Engineer: The target is TorR, the bacterial TorCAD operon transcriptional regulatory protein.

Target sequence: MKLTKAEYELLVAFSSHPNVVLSRERILNMLSHRVEAPNDRTIDVLIRRMRSKMEVDPKNPQIFVTVHGEGYMFAGD

Starting nanobody, numbered sequentially along the chain: DVQLQESGGGLVQAGGSLRLSCAASGSSGPVSFMGWWRQAPGKEREFVARIDIGNNARLADSVKGRFTISIDSAENTLALQMNRLKPEDTAVYYCFANTGTLYWGQGTQVTVSS

Here is the predicted structure of the unmutated complex.
Amino acid sequence: MKLTKAEYELLVAFSSHPNVVLSRERILNMLSHRVEAPNDRTIDVLIRRMRSKMEVDPKNPQIFVTVHGEGYMFAGD
Amino acid sequence: DVQLQESGGGLVQAGGSLRLSCAASGSSGPVSFMGWWRQAPGKEREFVARIDIGNNARLADSVKGRFTISIDSAENTLALQMNRLKPEDTAVYYCFANTGTLYWGQGTQVTVSS
Repeated sequence: MKLTKAEYELLVAFSSHPNVVLSRERILNMLSHRVEAPNDRTIDVLIRRMRSKMEVDPKNPQIFVTVHGEGYMFAGD
Repeated sequence: DVQLQESGGGLVQAGGSLRLSCAASGSSGPVSFMGWWRQAPGKEREFVARIDIGNNARLADSVKGRFTISIDSAENTLALQMNRLKPEDTAVYYCFANTGTLYWGQGTQVTVSS
């Protein structure tokens, strides 16, 4: 599996906090010195890309899940 | 959307047991996993346990050996058996369920007195 630098940094951020709800703001803060000019749309785009690479069915994610009204969670170990 | 209703919370002495239940309802797709978070006063919400429909469970280290999670996938109901409770387990326990989007309930209070 090939990951861009931004995708890799997202995976590192999530896998360091498994099963924890992370808001877009918190994710953005984790990436702010590791990825060039990230913003809220960057987070959503990166999540979509990670789903396309790692989910069995990206339309029904089980690893990079949206938490309704809150942000995202990495459902892994 | 999925609606989640927790039950089974209450006051119990240290060393005691409680069984939490969570009922899922609504018109969303199939549940792929369910689980529990908890939040103590002044602390961030923390993961407790999750289980997928294949009965693969994951528990937080702090509760391993004391808590057991189970799911009835036919009825989308979830249980958390909590044994050997400690005051540190005092928190509001929230059920969550993933159907492609993760939803969570209103919570049930568990209070463990010493």

Analyst: All structures and binding outcomes here are predictions, with no experimental measurements behind them.

Engineer: The first step puts R50D and R58I in the binder's CDR2 and N98M in CDR3. What happens?

Analyst: Predicted affinity is much lower. Originally, binder Arg50 hydrogen-bonds to target Asn19 and the Ala75 backbone, binder Arg58 forms a salt bridge with target Asp77, and binder Asn98 bonds to the target's Pro61 backbone. The variant docks differently, with Asp50 pairing with target Arg49, Ile58 against target Arg49 and Ser52, and Met98 against target Ala6 and Leu46. Removing those polar links probably undermines the original site. The starting design stays as the template.

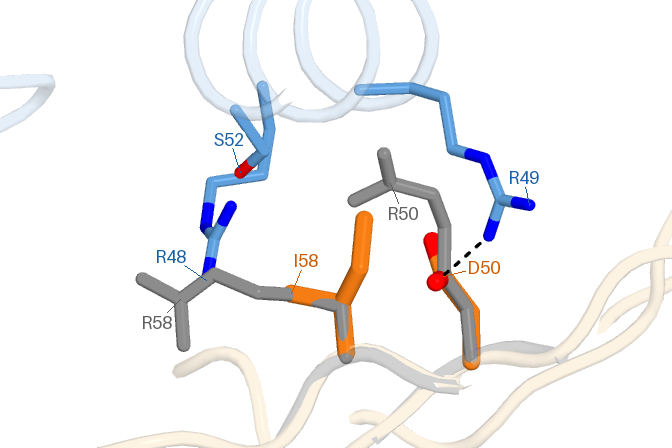
R50D and R58I near target Arg48, Arg49 and Ser52, with the old binder overlaid on the new pose (old side chains gray, new ones orange, target residues blue). Each close-up shows one of several predicted models, with close polar atoms joined by dashes; only those that persist from model to model count as bonds in the text.

Engineer: What about G100W and T101R in CDR3?

Analyst: They are predicted to destabilize the complex greatly. Binder Gly100 only grazes target Asn60 and Pro61, while binder Thr101 rests against target Thr66 and His68. The variant has no reliable placement, perhaps because the bulkier side chains crowd this loop.

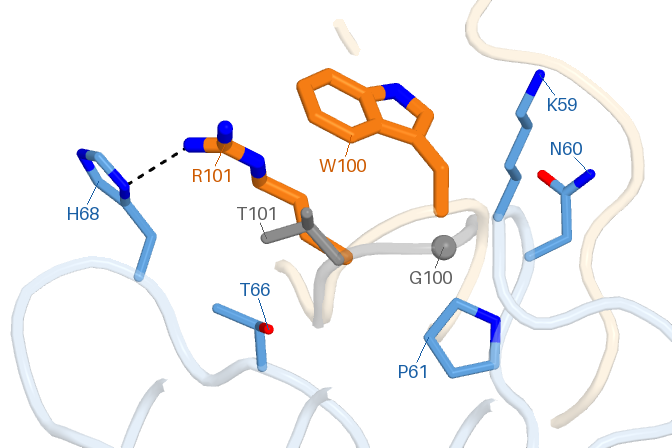
T101R and G100W beside target Asn60, Pro61, Thr66 and His68.

Engineer: And S32R in CDR1, with T99G and L102N in CDR3?

Analyst: That is a far poorer predicted binder. In the template, Ser32 touches target Gln62, and Thr99 skims target Asn60. Binder Leu102 covers target Val65, Val67 and Met73, and its backbone hydrogen-bonds to that of target Thr66 and His68. No dependable arrangement emerges afterward. Polar asparagine may suit that nonpolar patch poorly, though its effect isn't isolated.

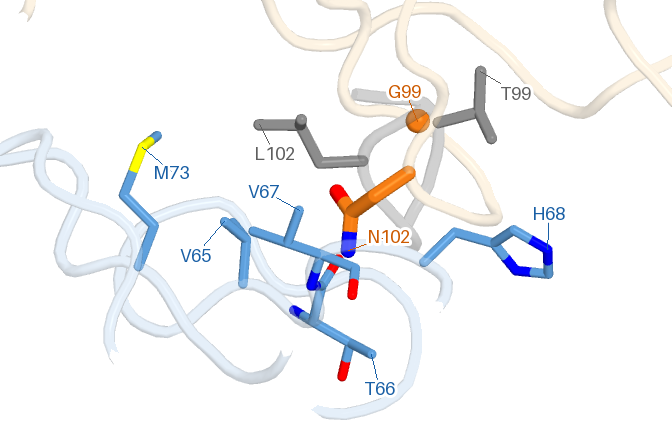
L102N and T99G overlaid on the earlier pose, near target Val65 through His68 and Met73.

Engineer: How do R50Y and L102Y fare?

Analyst: Predicted affinity falls sharply. The binding geometry becomes uncertain, so new contacts are unknown. Tyrosine may fail to reproduce binder Arg50's hydrogen bonds, or its rigid ring may fit poorly where binder Leu102 sat.

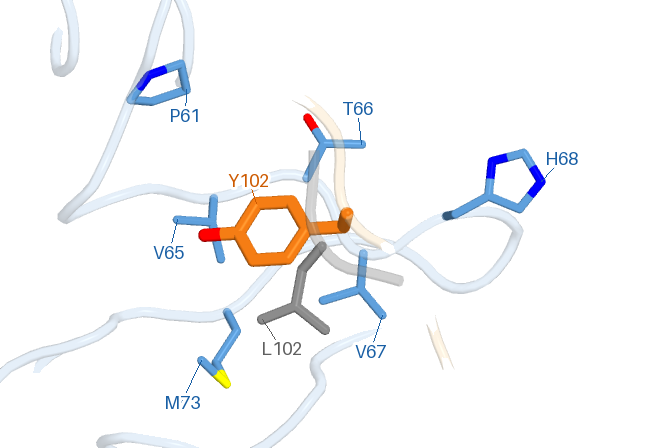
L102Y on the earlier pose, with target Val65, Val67 and Met73.

Engineer: What follows from F33L in CDR1, plus G100R and L102S?

Analyst: Predicted affinity is lower. Binder Phe33 lies against target Gln62, Val65, Met73 and Ala75, whereas leucine only brushes Ala75. Binder Arg100 hardly reaches target Asn60. Binder Ser102 still bonds to the target backbone but lacks leucine's nonpolar contacts, and neighboring Thr101 loses its packing. Although binder Phe96 picks up target Met73, thinner hydrophobic coverage plausibly explains the decline.

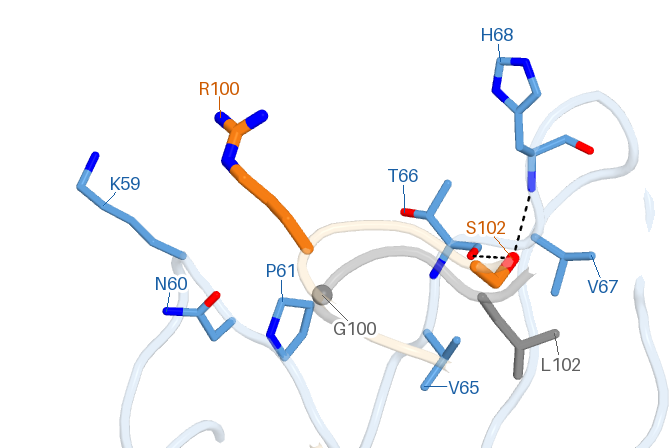
L102S and G100R near target Asn60, Thr66 and His68.

Engineer: Next are N98Y and Y103S, both in CDR3.

Analyst: The pair is predicted to destabilize the complex severely. In the template, Asn98 bonds to target Pro61 and touches target Val65, while Tyr103 leans on target His68. The variant cannot be placed with confidence. Losing either the compact amide or the aromatic ring could be responsible.

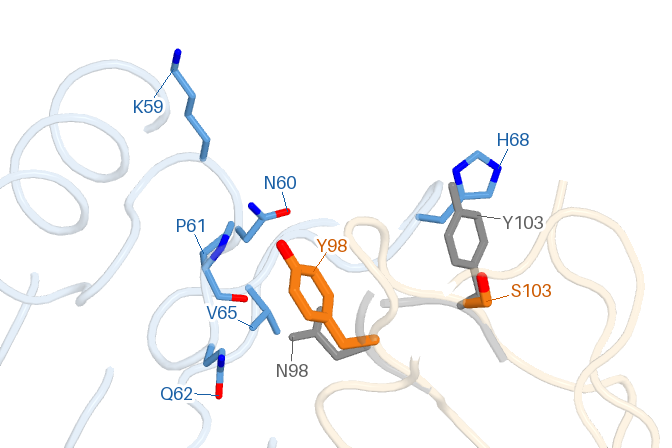
N98Y and Y103S on the earlier pose, near target Pro61, Val65 and His68.

Engineer: And if N98R accompanies Y103S?

Analyst: Predicted affinity is again far lower, with no settled pose. Arginine can donate hydrogen bonds but may be too long to replace asparagine here. Since both steps share Y103S, binder position 98 cannot be singled out.

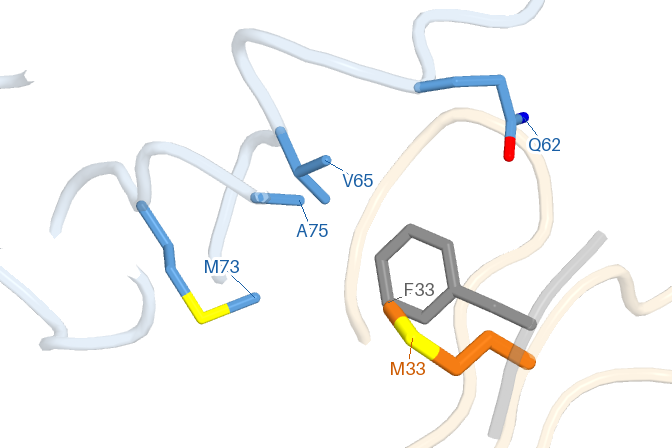
F33M beside target Gln62, Val65, Met73 and Ala75.

Engineer: That pairing is step eight. Step seven, just before it, makes F33M and T101S. How does it compare with the template?

Analyst: It is a much poorer predicted binder, without a trustworthy pose. Methionine lacks binder Phe33's flat ring, and serine lacks binder Thr101's methyl group, so packing may suffer around target Val65 and His68. Neither this pair nor step eight's N98R and Y103S is carried forward.

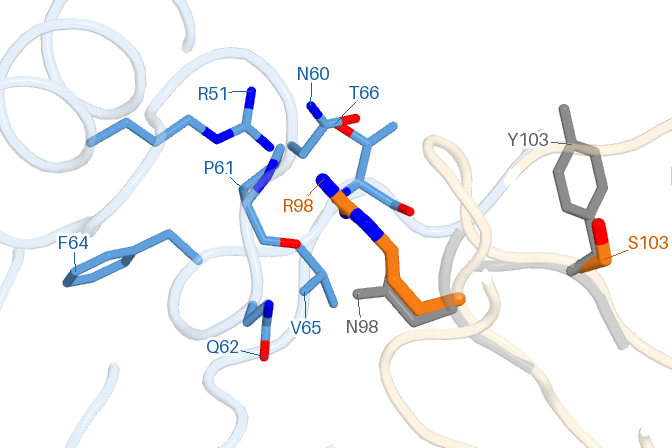
N98R and Y103S on the earlier pose, near target Pro61, Gln62 and Val65.

Engineer: What do T99I, L102A and Y103F do in CDR3?

Analyst: Predicted affinity is higher, and this becomes the template. Binder Ala102 gives up target Val65 and Met73 but keeps Val67 and the backbone bonds to Thr66 and His68. Binder Phe103 still meets target His68, suggesting the hydroxyl is dispensable, while Ile99 makes no lasting contact. Binder Phe96 gains target Val67 and Met73, and binder Trp104 gains a hydrogen bond to target Glu70, although binder Phe33 and Trp37 lose some packing. The smaller alanine may let its neighbors settle differently, but the credit belongs to the set.

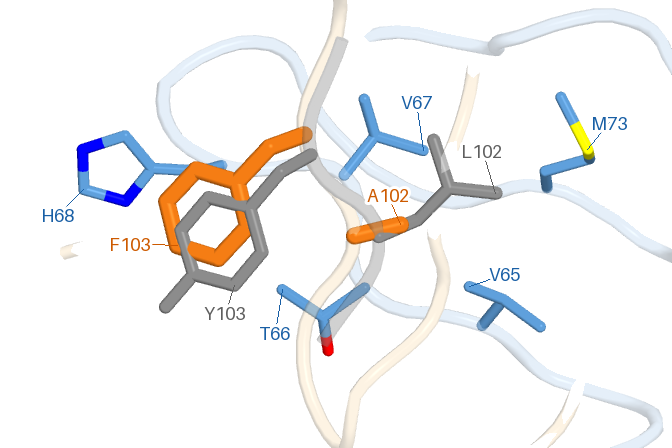
L102A and Y103F with target Val65 through His68 and Met73.

Engineer: From there, what about F33L with F96E and N98E in CDR3?

Analyst: They are predicted to destabilize the complex heavily, and no clear docking remains. Binder Phe33 and Phe96 had covered target Val65, Ala75, Val67 and Met73. Burying a charge there is probably costly, and charged glutamate cannot replace binder Asn98 as a donor to target Pro61.

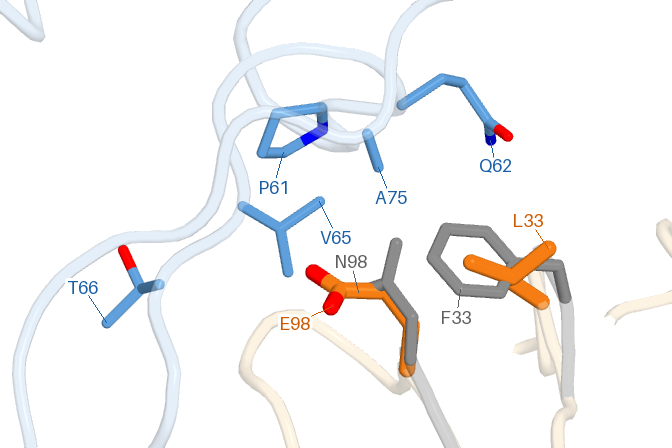
N98E and F33L on the earlier pose, near target Pro61, Val65 and Ala75.

Engineer: Suppose the substitutions are S32L, R50V and N98V.

Analyst: Predicted affinity drops a long way, leaving the pose unresolved. In this template, Arg50 bonds to the target's Ala75 backbone and pairs with its Asp77. Valine side chains can supply neither those links nor binder Asn98's hydrogen bond, and leucine might crowd target Gln62.

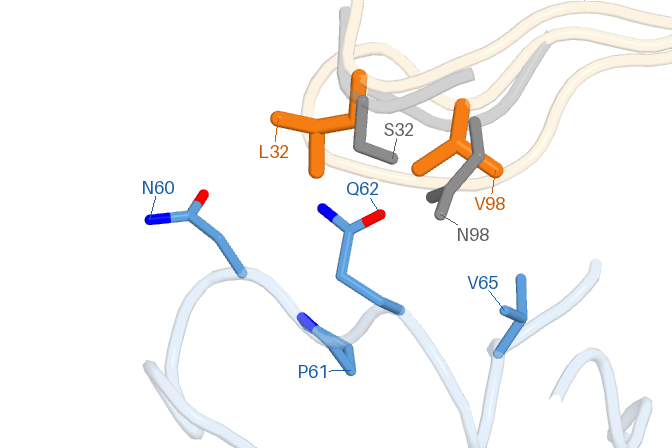
N98V and S32L on the earlier pose, beside target Pro61, Gln62 and Val65.

Engineer: How about D52T and N56R in CDR2?

Analyst: This is a better predicted binder and the new template. Neither position holds a steady contact before or after, so the contacts don't explain the gain.

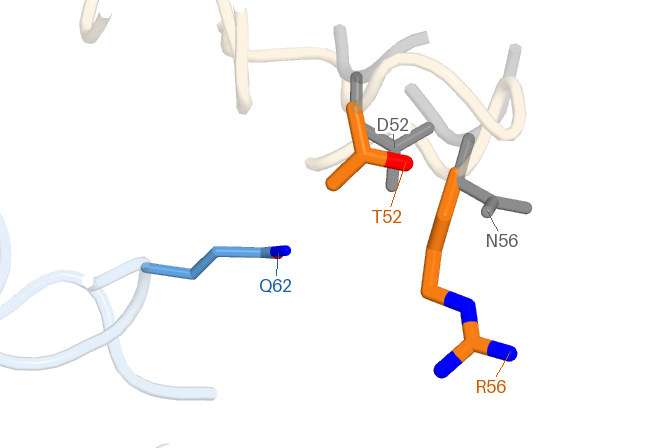
D52T and N56R with target Gln62.

Engineer: What comes of R50M, F96L and T101N?

Analyst: Much lower predicted affinity, with no reliable placement. Methionine cannot reproduce binder Arg50's polar links to target Asn19, Ala75 and Asp77, which may matter. The other substitutions alter side chains that rested on target Thr66 through His68 and Met73, so the cause remains open.

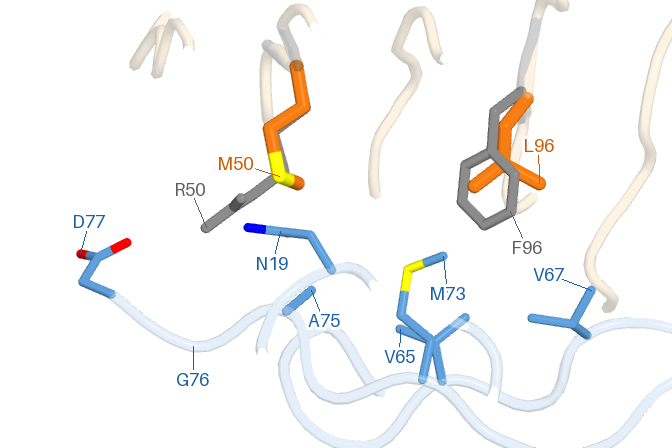
R50M and F96L on the earlier pose, near target Asn19, Val67, Met73 and Asp77.

Engineer: And T52A with A102V?

Analyst: Together they are predicted to destabilize the complex greatly. Binder position 52 still has no steady contact. Binder Val102 keeps the backbone bonds and adds target Val65, but binder Phe96 loses target Val67 and Met73, and binder Asn98 loses target Val65. Branched valine may displace its neighbors, though other contacts are gained and the size of the drop is unexplained.

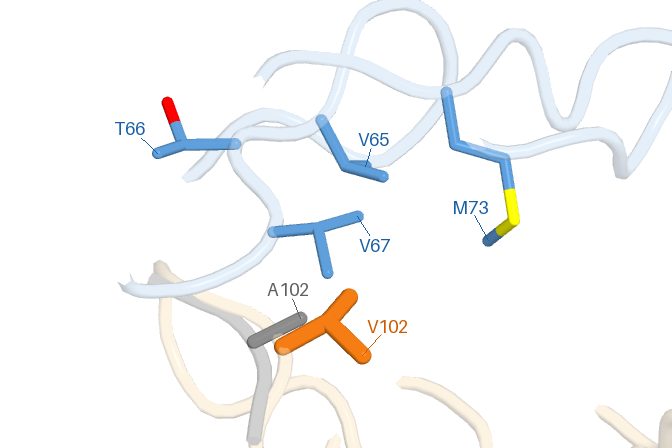
A102V against target Val65, Thr66, Val67 and Met73.

Engineer: What is the result of F33Y, R50T and A102G?

Analyst: A far poorer predicted binder. Its Tyr33 only skims the target, its Thr50 loses all of arginine's contacts, and its Gly102 keeps the backbone bonds without touching target Val67. Backbone pairing apparently cannot make up for those side-chain losses.

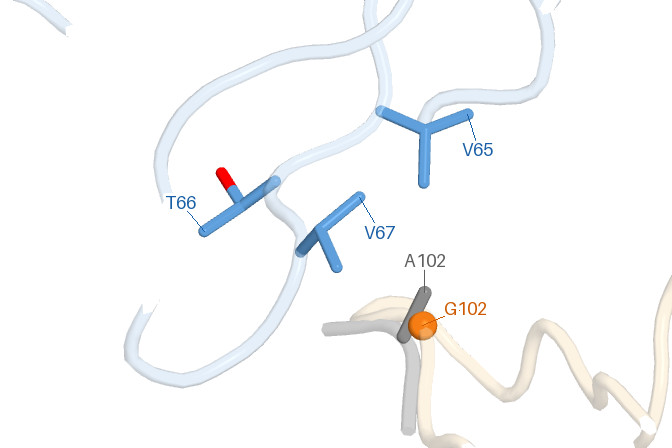
A102G beside target Val65, Thr66 and Val67.

Engineer: What about I53T in CDR2 with F96L?

Analyst: They are predicted to stabilize the complex, and both are kept. Binder position 53 has no steady contact either way, Leu96 gives up phenylalanine's contacts with target Val67 and Met73, and binder Asn98 loses target Val65. The contacts don't account for the improvement, but F96L is evidently tolerated in this company.

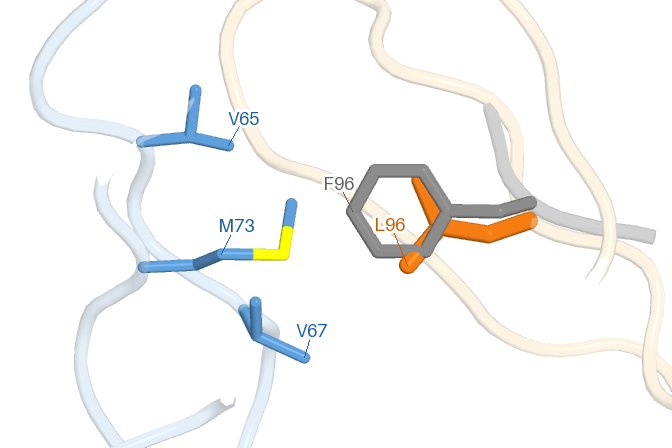
F96L near target Val65, Val67 and Met73.

Engineer: Which design is best overall?

Analyst: The one carrying D52T, I53T, N56R, F96L, T99I, L102A and Y103F, whose predicted affinity is far higher than the starting design's.

Its sequence: DVQLQESGGGLVQAGGSLRLSCAASGSSGPVSFMGWWRQAPGKEREFVARITTGNRARLADSVKGRFTISIDSAENTLALQMNRLKPEDTAVYYCLANIGTAFWGQGTQVTVSS

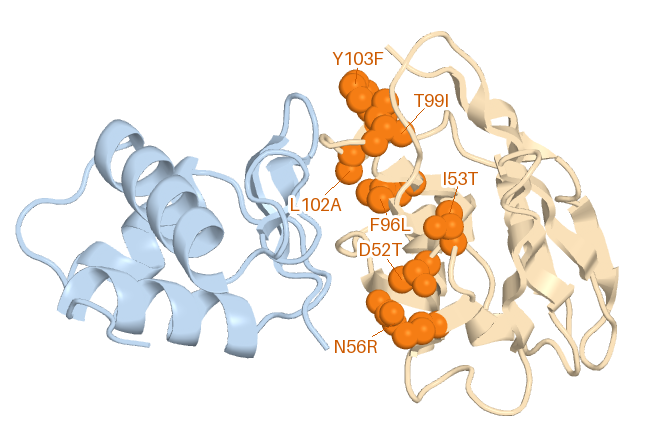
The final complex, with the target pale blue, the binder pale orange and side chains that differ from the start as orange spheres.

Engineer: So what does this target want from a binder?

Analyst: The predictions favor a CDR3 backbone paired with target Thr66 and His68, with alanine at binder position 102, threonine at 101 and an aromatic ring at 103. They favor binder Phe33 over the target's nonpolar Val65, Met73 and Ala75, a compact donor like binder Asn98 for target Pro61, and binder Arg50 and Arg58 for the region of target Asn19 and Ala75 through Asp77. The unchanged framework also contributes: Trp37 and Phe47 meet target Asn19, Glu44 pairs with target Arg26, and Trp104 bonds to target Glu70.

They disfavor combinations that replace binder Phe33, Arg50, Asn98 or Thr101, enlarge Gly100, or put polar side chains on the nonpolar patch. Because every step combines substitutions, each preference for a single position remains an inference.